The starting design is a 120-residue nanobody directed at a Roadblock/LAMTOR2 domain-containing protein from Nitrososphaera sp.

Target: MAGKNGLCEKIGEMRNVQAVFLVHDGSIVQWKARRGVRTPSPEQMDNVVVQRHMILALARAHEGFLGKFHYNLSRYDDSDILLFDTPAGKKSMLMVMVKKPYELDGLLHEIRGALRDY

Starting nanobody: QVQLQESGGGLVQAGGSLRLSCAASGRTNNIAAMAWFRQTPGKEREFVAAIDWFTKKTLYADSVKGRLTISRGNAKNTVSLQMNVLKPDDTAVYYCAAKEDYDDDDYDYWGQGTQVTVSS

A model of the two together, with the target as the first chain:
């Protein structure tokens, strides 16, 4: 019952979260967006998934030097995009769009909690 | 507002194939799912197939499973309905629909319809 107890449903209800996408092997397998939230088209989203996966791959390449990678934040005028690894491994990624302003450390704590239970 | 335009309807012999297309325009950045419905005169509109906008997961009415396939179209913001092994019972006006909230039962936007006629 993915929709009711799914990771994206849980995260999608967190304060200031506008949209969340769970990606496995380059494909979106679960998502949630608040009603009225503007999202890219599915064609644009295919490109976004590839581009965001490349960001994670680059960040992981630095682990030998910088230690364990935890998350990436890309900051835009109105929103942030948070990228996380998931327990499913390096072919998996969680993308979370968050409307500013919000408390970053608190939200990170909540999202990491949801990922641990996943 | 989202505007939906169907194309690809026509006359085909039983056992034949037809491909319908639906193009969405306007404020399409809120679409969660698109679907096909069909209606014969004197009957209520019936669900045929739906596709999730991002995951591309599909749902079909039992009467069409294995013969009709919904997919994202080749052009931006389009969906297609591949119709194979057509039967006279498939004769209907086919409507494209879209909704903004995946959890709603009702579809928010509807096309004008395209006629499909399957002859014996």

The structures and binding effects described here are computed predictions, not measurements. Residues are numbered sequentially along each chain, without an antibody numbering scheme.

The nanobody's CDR2 lies against the target's strands and a neighboring helix, with its Phe54 among the target's Phe21, Ile28, Trp31, Pro42 and Met45. CDR1 follows the target loop from Gly36 to Thr39, while acidic CDR3 residues pair with the target's Lys32 and Arg35. Each candidate is compared with the parent sequence, the best design so far. Mutations are always in the nanobody.

## Candidate 1: Asp103Glu

Asp103Glu leaves predicted binding about where it was. In CDR3, Asp103 forms a salt bridge with the target's Lys32 but also sits near the negative Glu9. The longer glutamate loses the bridge and stays near Glu9, suggesting that this bridge contributes little. The parent sequence stands.

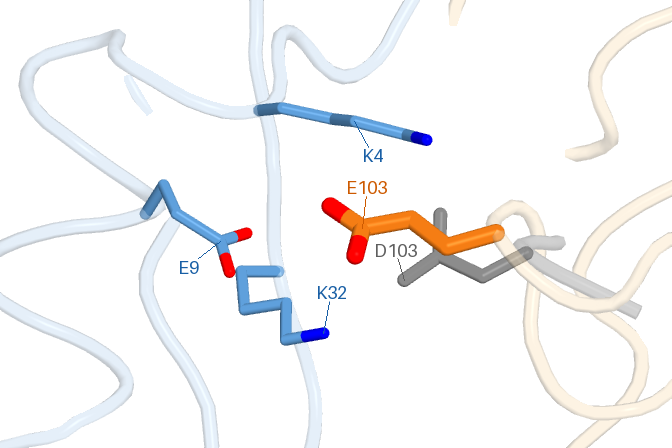
Asp103Glu beside the target's Lys4, Glu9 and Lys32, with the old side chain gray, the new one orange and target residues blue. Dashes in these pictures mark polar contacts in a single prediction; the text counts only contacts that most of the models share.

## Candidate 2: Phe54Leu

In silico, Phe54Leu should lower affinity. Phenylalanine fills a largely hydrophobic patch around the target's Trp31, whereas the leucine candidate cannot be placed reliably. Leucine is also nonpolar, but may be too short to span the patch. Phe54 stays.

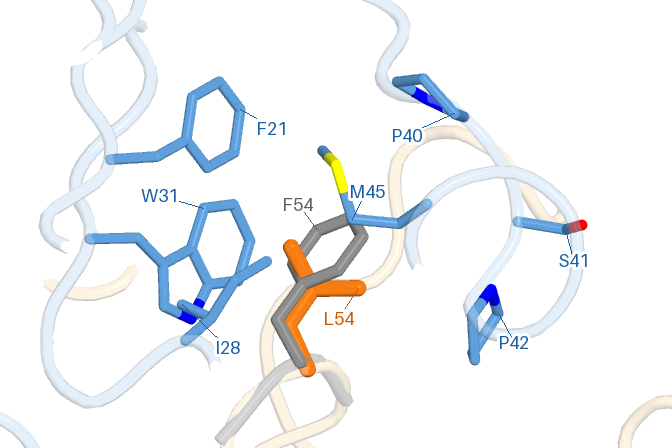
Phe54Leu among the target's Phe21, Ile28, Trp31, Pro42 and Met45.

## Candidate 3: Trp53Pro

For Trp53Pro, the predicted binding outcome is a gain. Both side chains rest against the target's Pro42, so the large indole seems dispensable, and proline may stiffen CDR2 in a useful shape. Framework Arg72 gains a salt bridge with the target's Asp46 and Asp103 reaches the target's Lys4, though Phe54 leaves the target's Thr39. This becomes the parent sequence.

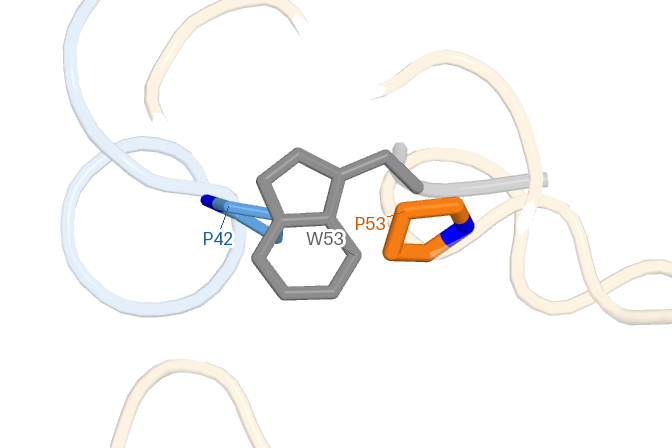
Trp53Pro next to the target's Pro42.

## Candidate 4: Glu100Arg

The computed effect of Glu100Arg is neutral for binding. Reversing this CDR3 charge removes a salt bridge with the target's Arg35, and the arginine finds no lasting partner. That bridge appears expendable, perhaps because other acidic residues lie nearby. The mutation is not kept.

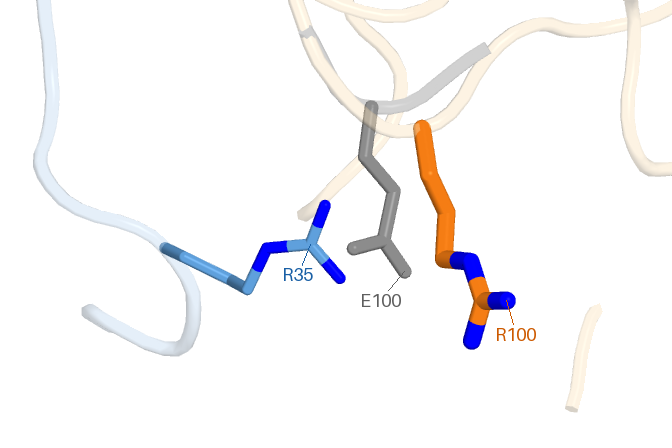
Glu100Arg near the target's Arg35.

## Candidate 5: Asp101Asn and Asp103Ile

Between the parent sequence and the Asp101Asn, Asp103Ile candidate, the parent is predicted to bind far better, and it stays. Its Asp101 grazes the target's Lys32 and Arg35, and its Asp103 lies against the target's Lys4, near Glu9. The candidate has no dependable bound arrangement. Removing two negative charges beside basic residues may be the cause, but neither mutation can be blamed individually.

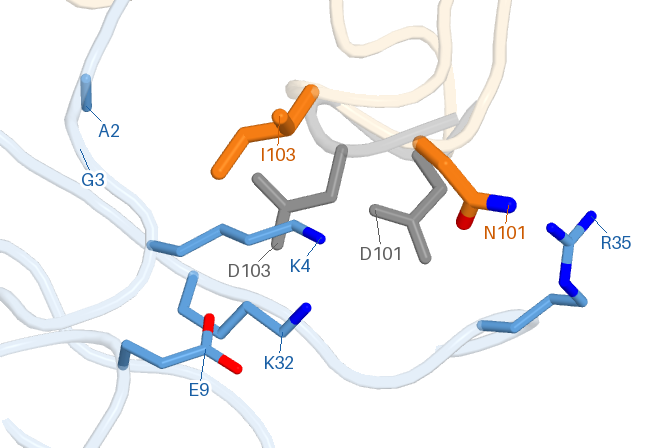
Asp101Asn and Asp103Ile, overlaid on the parent's pose, near the target's Lys4, Glu9, Lys32 and Arg35.

## Candidate 6: Phe54Met

Phe54Met makes little difference to modelled binding. Methionine keeps the contacts with the target's Phe21, Ile28, Trp31, Pro42 and Met45, missing Ser41, while the nanobody's Ala32 slips off Trp31. Taken with leucine, this suggests that nonpolar reach matters more than aromaticity. The parent keeps Phe54.

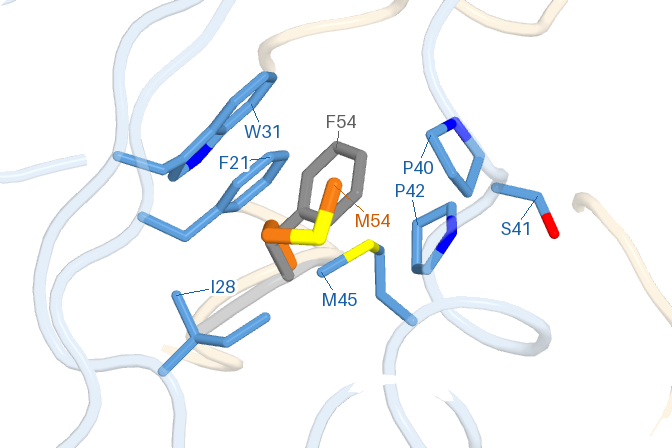
Phe54Met among the target's Phe21, Ile28, Trp31, Pro42 and Met45.

## Candidate 7: Thr58Phe

In silico, Thr58Phe should weaken binding. Thr58, in CDR2, only brushes the target's Met1, and with phenylalanine the docking becomes uncertain. A bulky ring may not suit this edge of the interface. The mutation is dropped.

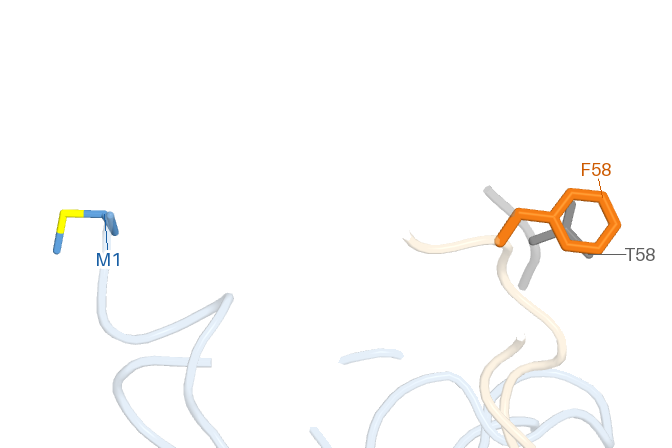
Thr58Phe near the target's Met1.

## Candidate 8: Thr58Ile

With Thr58Ile, the predicted outcome is a loss. Isoleucine makes no persistent target contact, the nanobody's Asp52 leaves the target's Met1, and Arg72 loses the target's Pro42 and Asp46. Both replacements are larger and lack a hydroxyl, so threonine's size or polarity may help position CDR2. Thr58 stays.

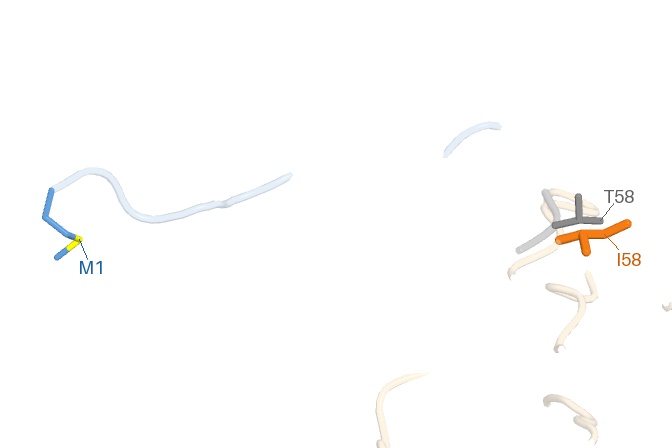
Thr58Ile near the target's Met1.

## Candidate 9: Arg27Lys and Thr28Phe

Together, Arg27Lys and Thr28Phe are computed to be strongly favorable for binding. In CDR1, Arg27 sits near the similarly charged Arg38 of the target, and Thr28 has no regular partner. Afterwards, Lys27 makes no lasting contact and Phe28 just skims Arg38.

The larger change is next door: Asn29 settles against the target's Gly36 and Val37 and regains a backbone hydrogen bond with Thr39 seen in the starting design. Less repulsion and a better-seated loop could explain the gain, although the mutations cannot be credited separately. Both enter the parent sequence, despite Glu100 losing the target's Arg35 and Asp103 losing its Lys4.

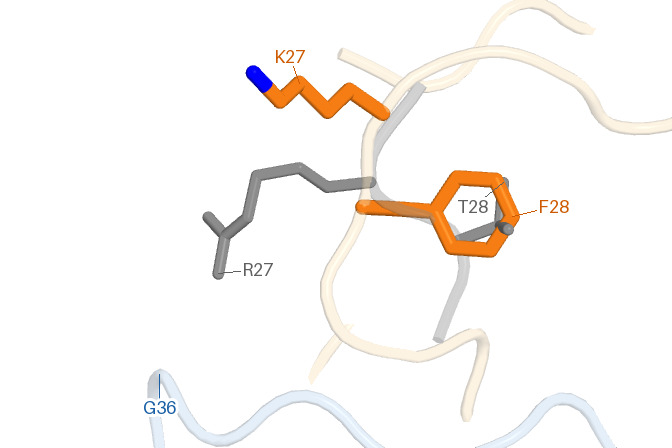
Arg27Lys and Thr28Phe, shown with the target's Gly36.

## Candidate 10: Asn29Pro

Set against Asn29Pro, the parent sequence is the better predicted binder. Asn29 lies along the target's Gly36, Val37 and Arg38 and pairs backbones with Thr39. Proline holds none of these contacts, and the nanobody's Asn30 loses the target's Trp31. Proline's constrained backbone and missing amide hydrogen probably suit this pairing poorly. Asn29 stays.

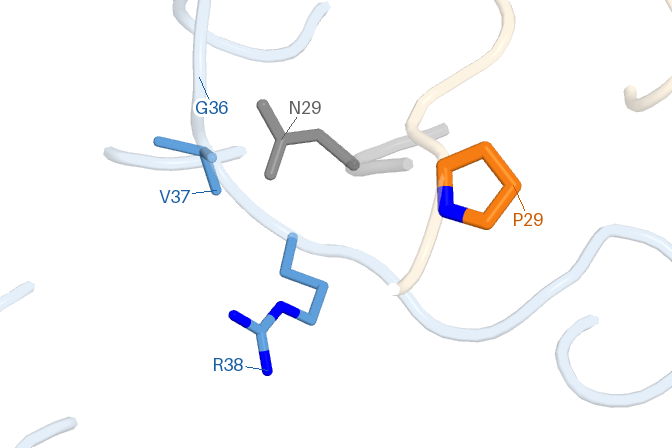
Asn29Pro beside the target's Gly36, Val37 and Arg38.

## Candidate 11: Asn29Tyr

Asn29Tyr sharply impairs predicted binding and is discarded. Asparagine's close fit along the target loop gives way to a complex that cannot be modelled with confidence. Tyrosine has an ordinary backbone, so a compact side chain seems to matter here too.

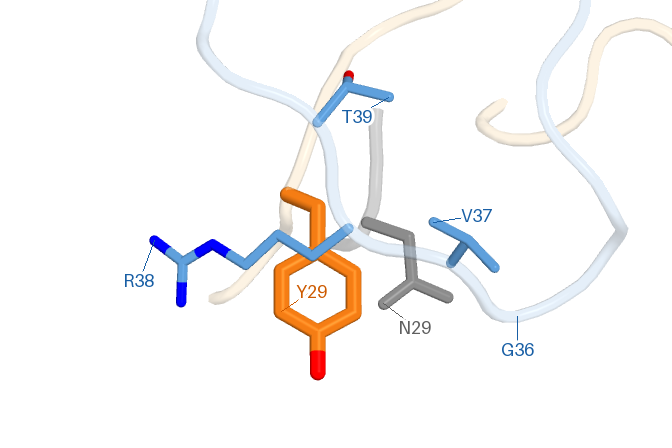
Asn29Tyr, overlaid on the parent's pose, beside the target's Gly36, Val37, Arg38 and Thr39.

## Candidate 12: Ile51Lys

In silico, Ile51Lys should lower affinity considerably. Ile51 has only marginal contact with the target's Met1, and lysine has nothing stable. Asp52 and Pro53 gain packing against the target's Trp31, but Asn29 loses the target's Val37, Arg38 and Thr39. Position 51 usually points into a nanobody's core, so a charge there may disturb both loops. Ile51 stays.

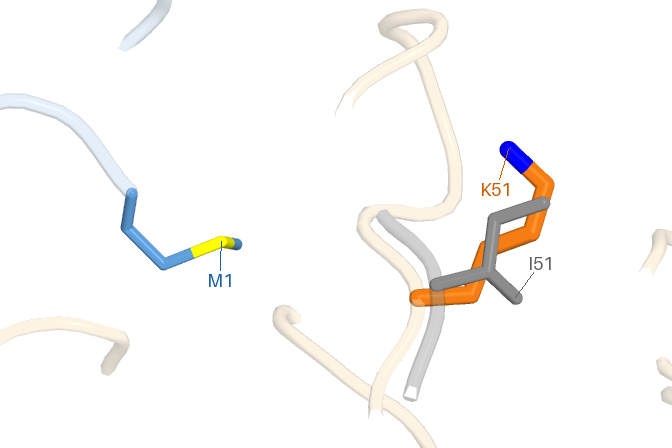
Ile51Lys near the target's Met1.

## Candidate 13: Phe54Leu

For Phe54Leu in the current parent sequence, the predicted outcome is a large loss. Phenylalanine still covers the patch around the target's Trp31, and the leucine candidate again lacks a reliable placement. The reseated CDR1 apparently cannot compensate for shorter reach here, so Phe54 remains.

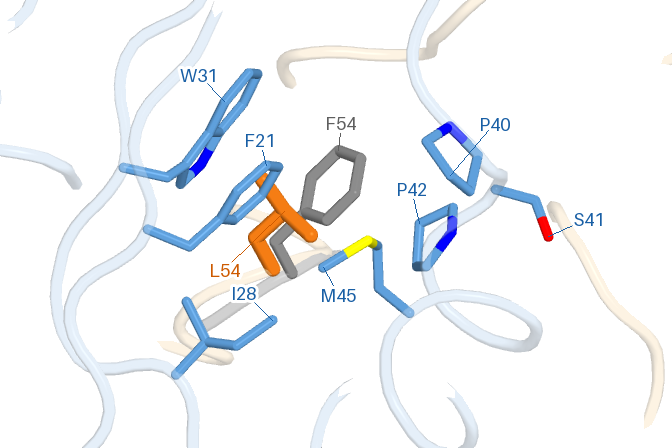
Phe54Leu, overlaid on the parent's pose, among the target's Phe21, Ile28, Trp31, Pro42 and Met45.

## Candidate 14: Tyr102Ile

Tyr102Ile comes out neutral for computed binding. This CDR3 position trades contact with the target's Ala2 for contact with its Met1. One nonpolar touch at the chain's start seems as good as another, and the parent is unchanged.

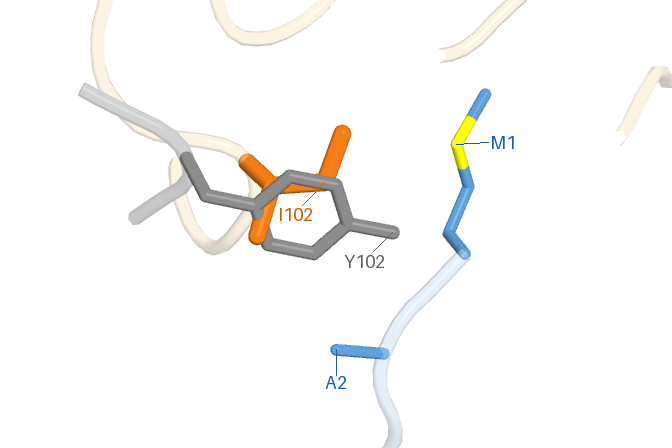
Tyr102Ile beside the target's Met1 and Ala2.

## Candidate 15: Tyr102Gln

Of the parent sequence and Tyr102Gln, the candidate is expected to bind better. Where tyrosine touches the target's Ala2, glutamine lies against its Trp31 and Lys32 and hydrogen-bonds to the backbone of Trp31 and Ala33. Its slender amide can plausibly satisfy a strand edge in a way tyrosine and isoleucine do not. Asn29 also gains a hydrogen bond to the target's Gly36 backbone. The mutation is carried forward.

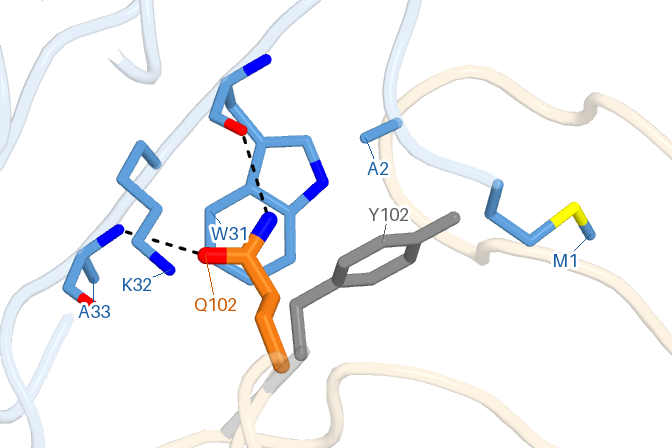
Tyr102Gln with the target's Met1, Ala2, Trp31, Lys32 and Ala33.

## Candidate 16: Ala32Val

Ala32Val reduces predicted binding and is not kept. Both residues touch the target's Trp31, but with valine, Asn29 loses the target's Arg38 and its backbone bond to Thr39. Asn30 bonds to Thr39 instead. The added bulk probably nudges CDR1 into a less favorable position.

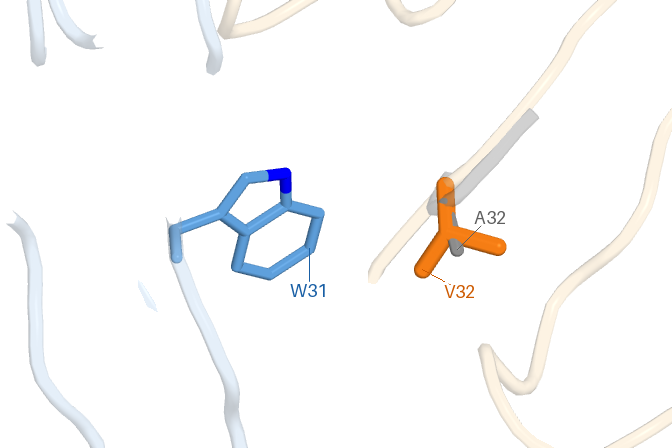
Ala32Val against the target's Trp31.

## What this target wants from a binder

The best design combines Arg27Lys, Thr28Phe, Trp53Pro and Tyr102Gln. It is predicted to bind far better than the starting design, with a confidently modelled interface.

Final nanobody: QVQLQESGGGLVQAGGSLRLSCAASGKFNNIAAMAWFRQTPGKEREFVAAIDPFTKKTLYADSVKGRLTISRGNAKNTVSLQMNVLKPDDTAVYYCAAKEDQDDDDYDYWGQGTQVTVSS

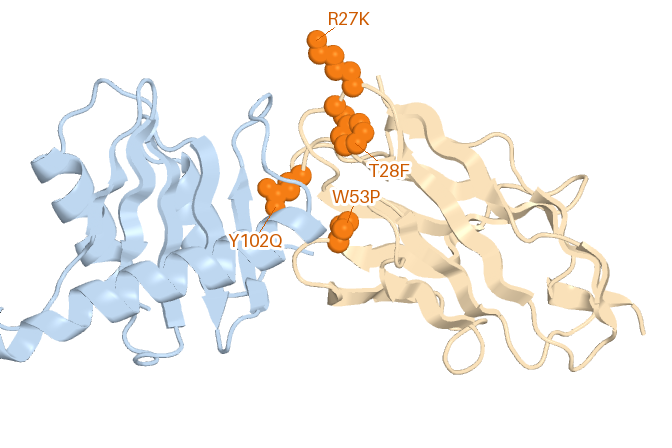
The final complex, with the target pale blue, the nanobody pale orange and side chains that differ from the start as orange spheres.

The predictions favor a far-reaching hydrophobic side chain at nanobody position 54, phenylalanine or methionine, for the patch around the target's Trp31, with proline beside it at 53. In CDR1, they favor Lys27 with Phe28, asparagine at 29 to follow the target's Gly36–Thr39 loop, and a small alanine at 32. In CDR3, they favor glutamine at 102 to hydrogen-bond with the target's strand backbone, flanked by acidic residues facing its Lys32 and Arg35. Framework Arg72, never varied, pairs with the target's Glu43 and Asp46.

The predictions disfavor leucine at 54, proline or tyrosine at 29, valine at 32, lysine at 51, larger nonpolar residues at 58, and replacing both aspartates at 101 and 103 with uncharged residues. Individual CDR3 salt bridges appear less important than filling the hydrophobic patch and preserving the backbone hydrogen bonds.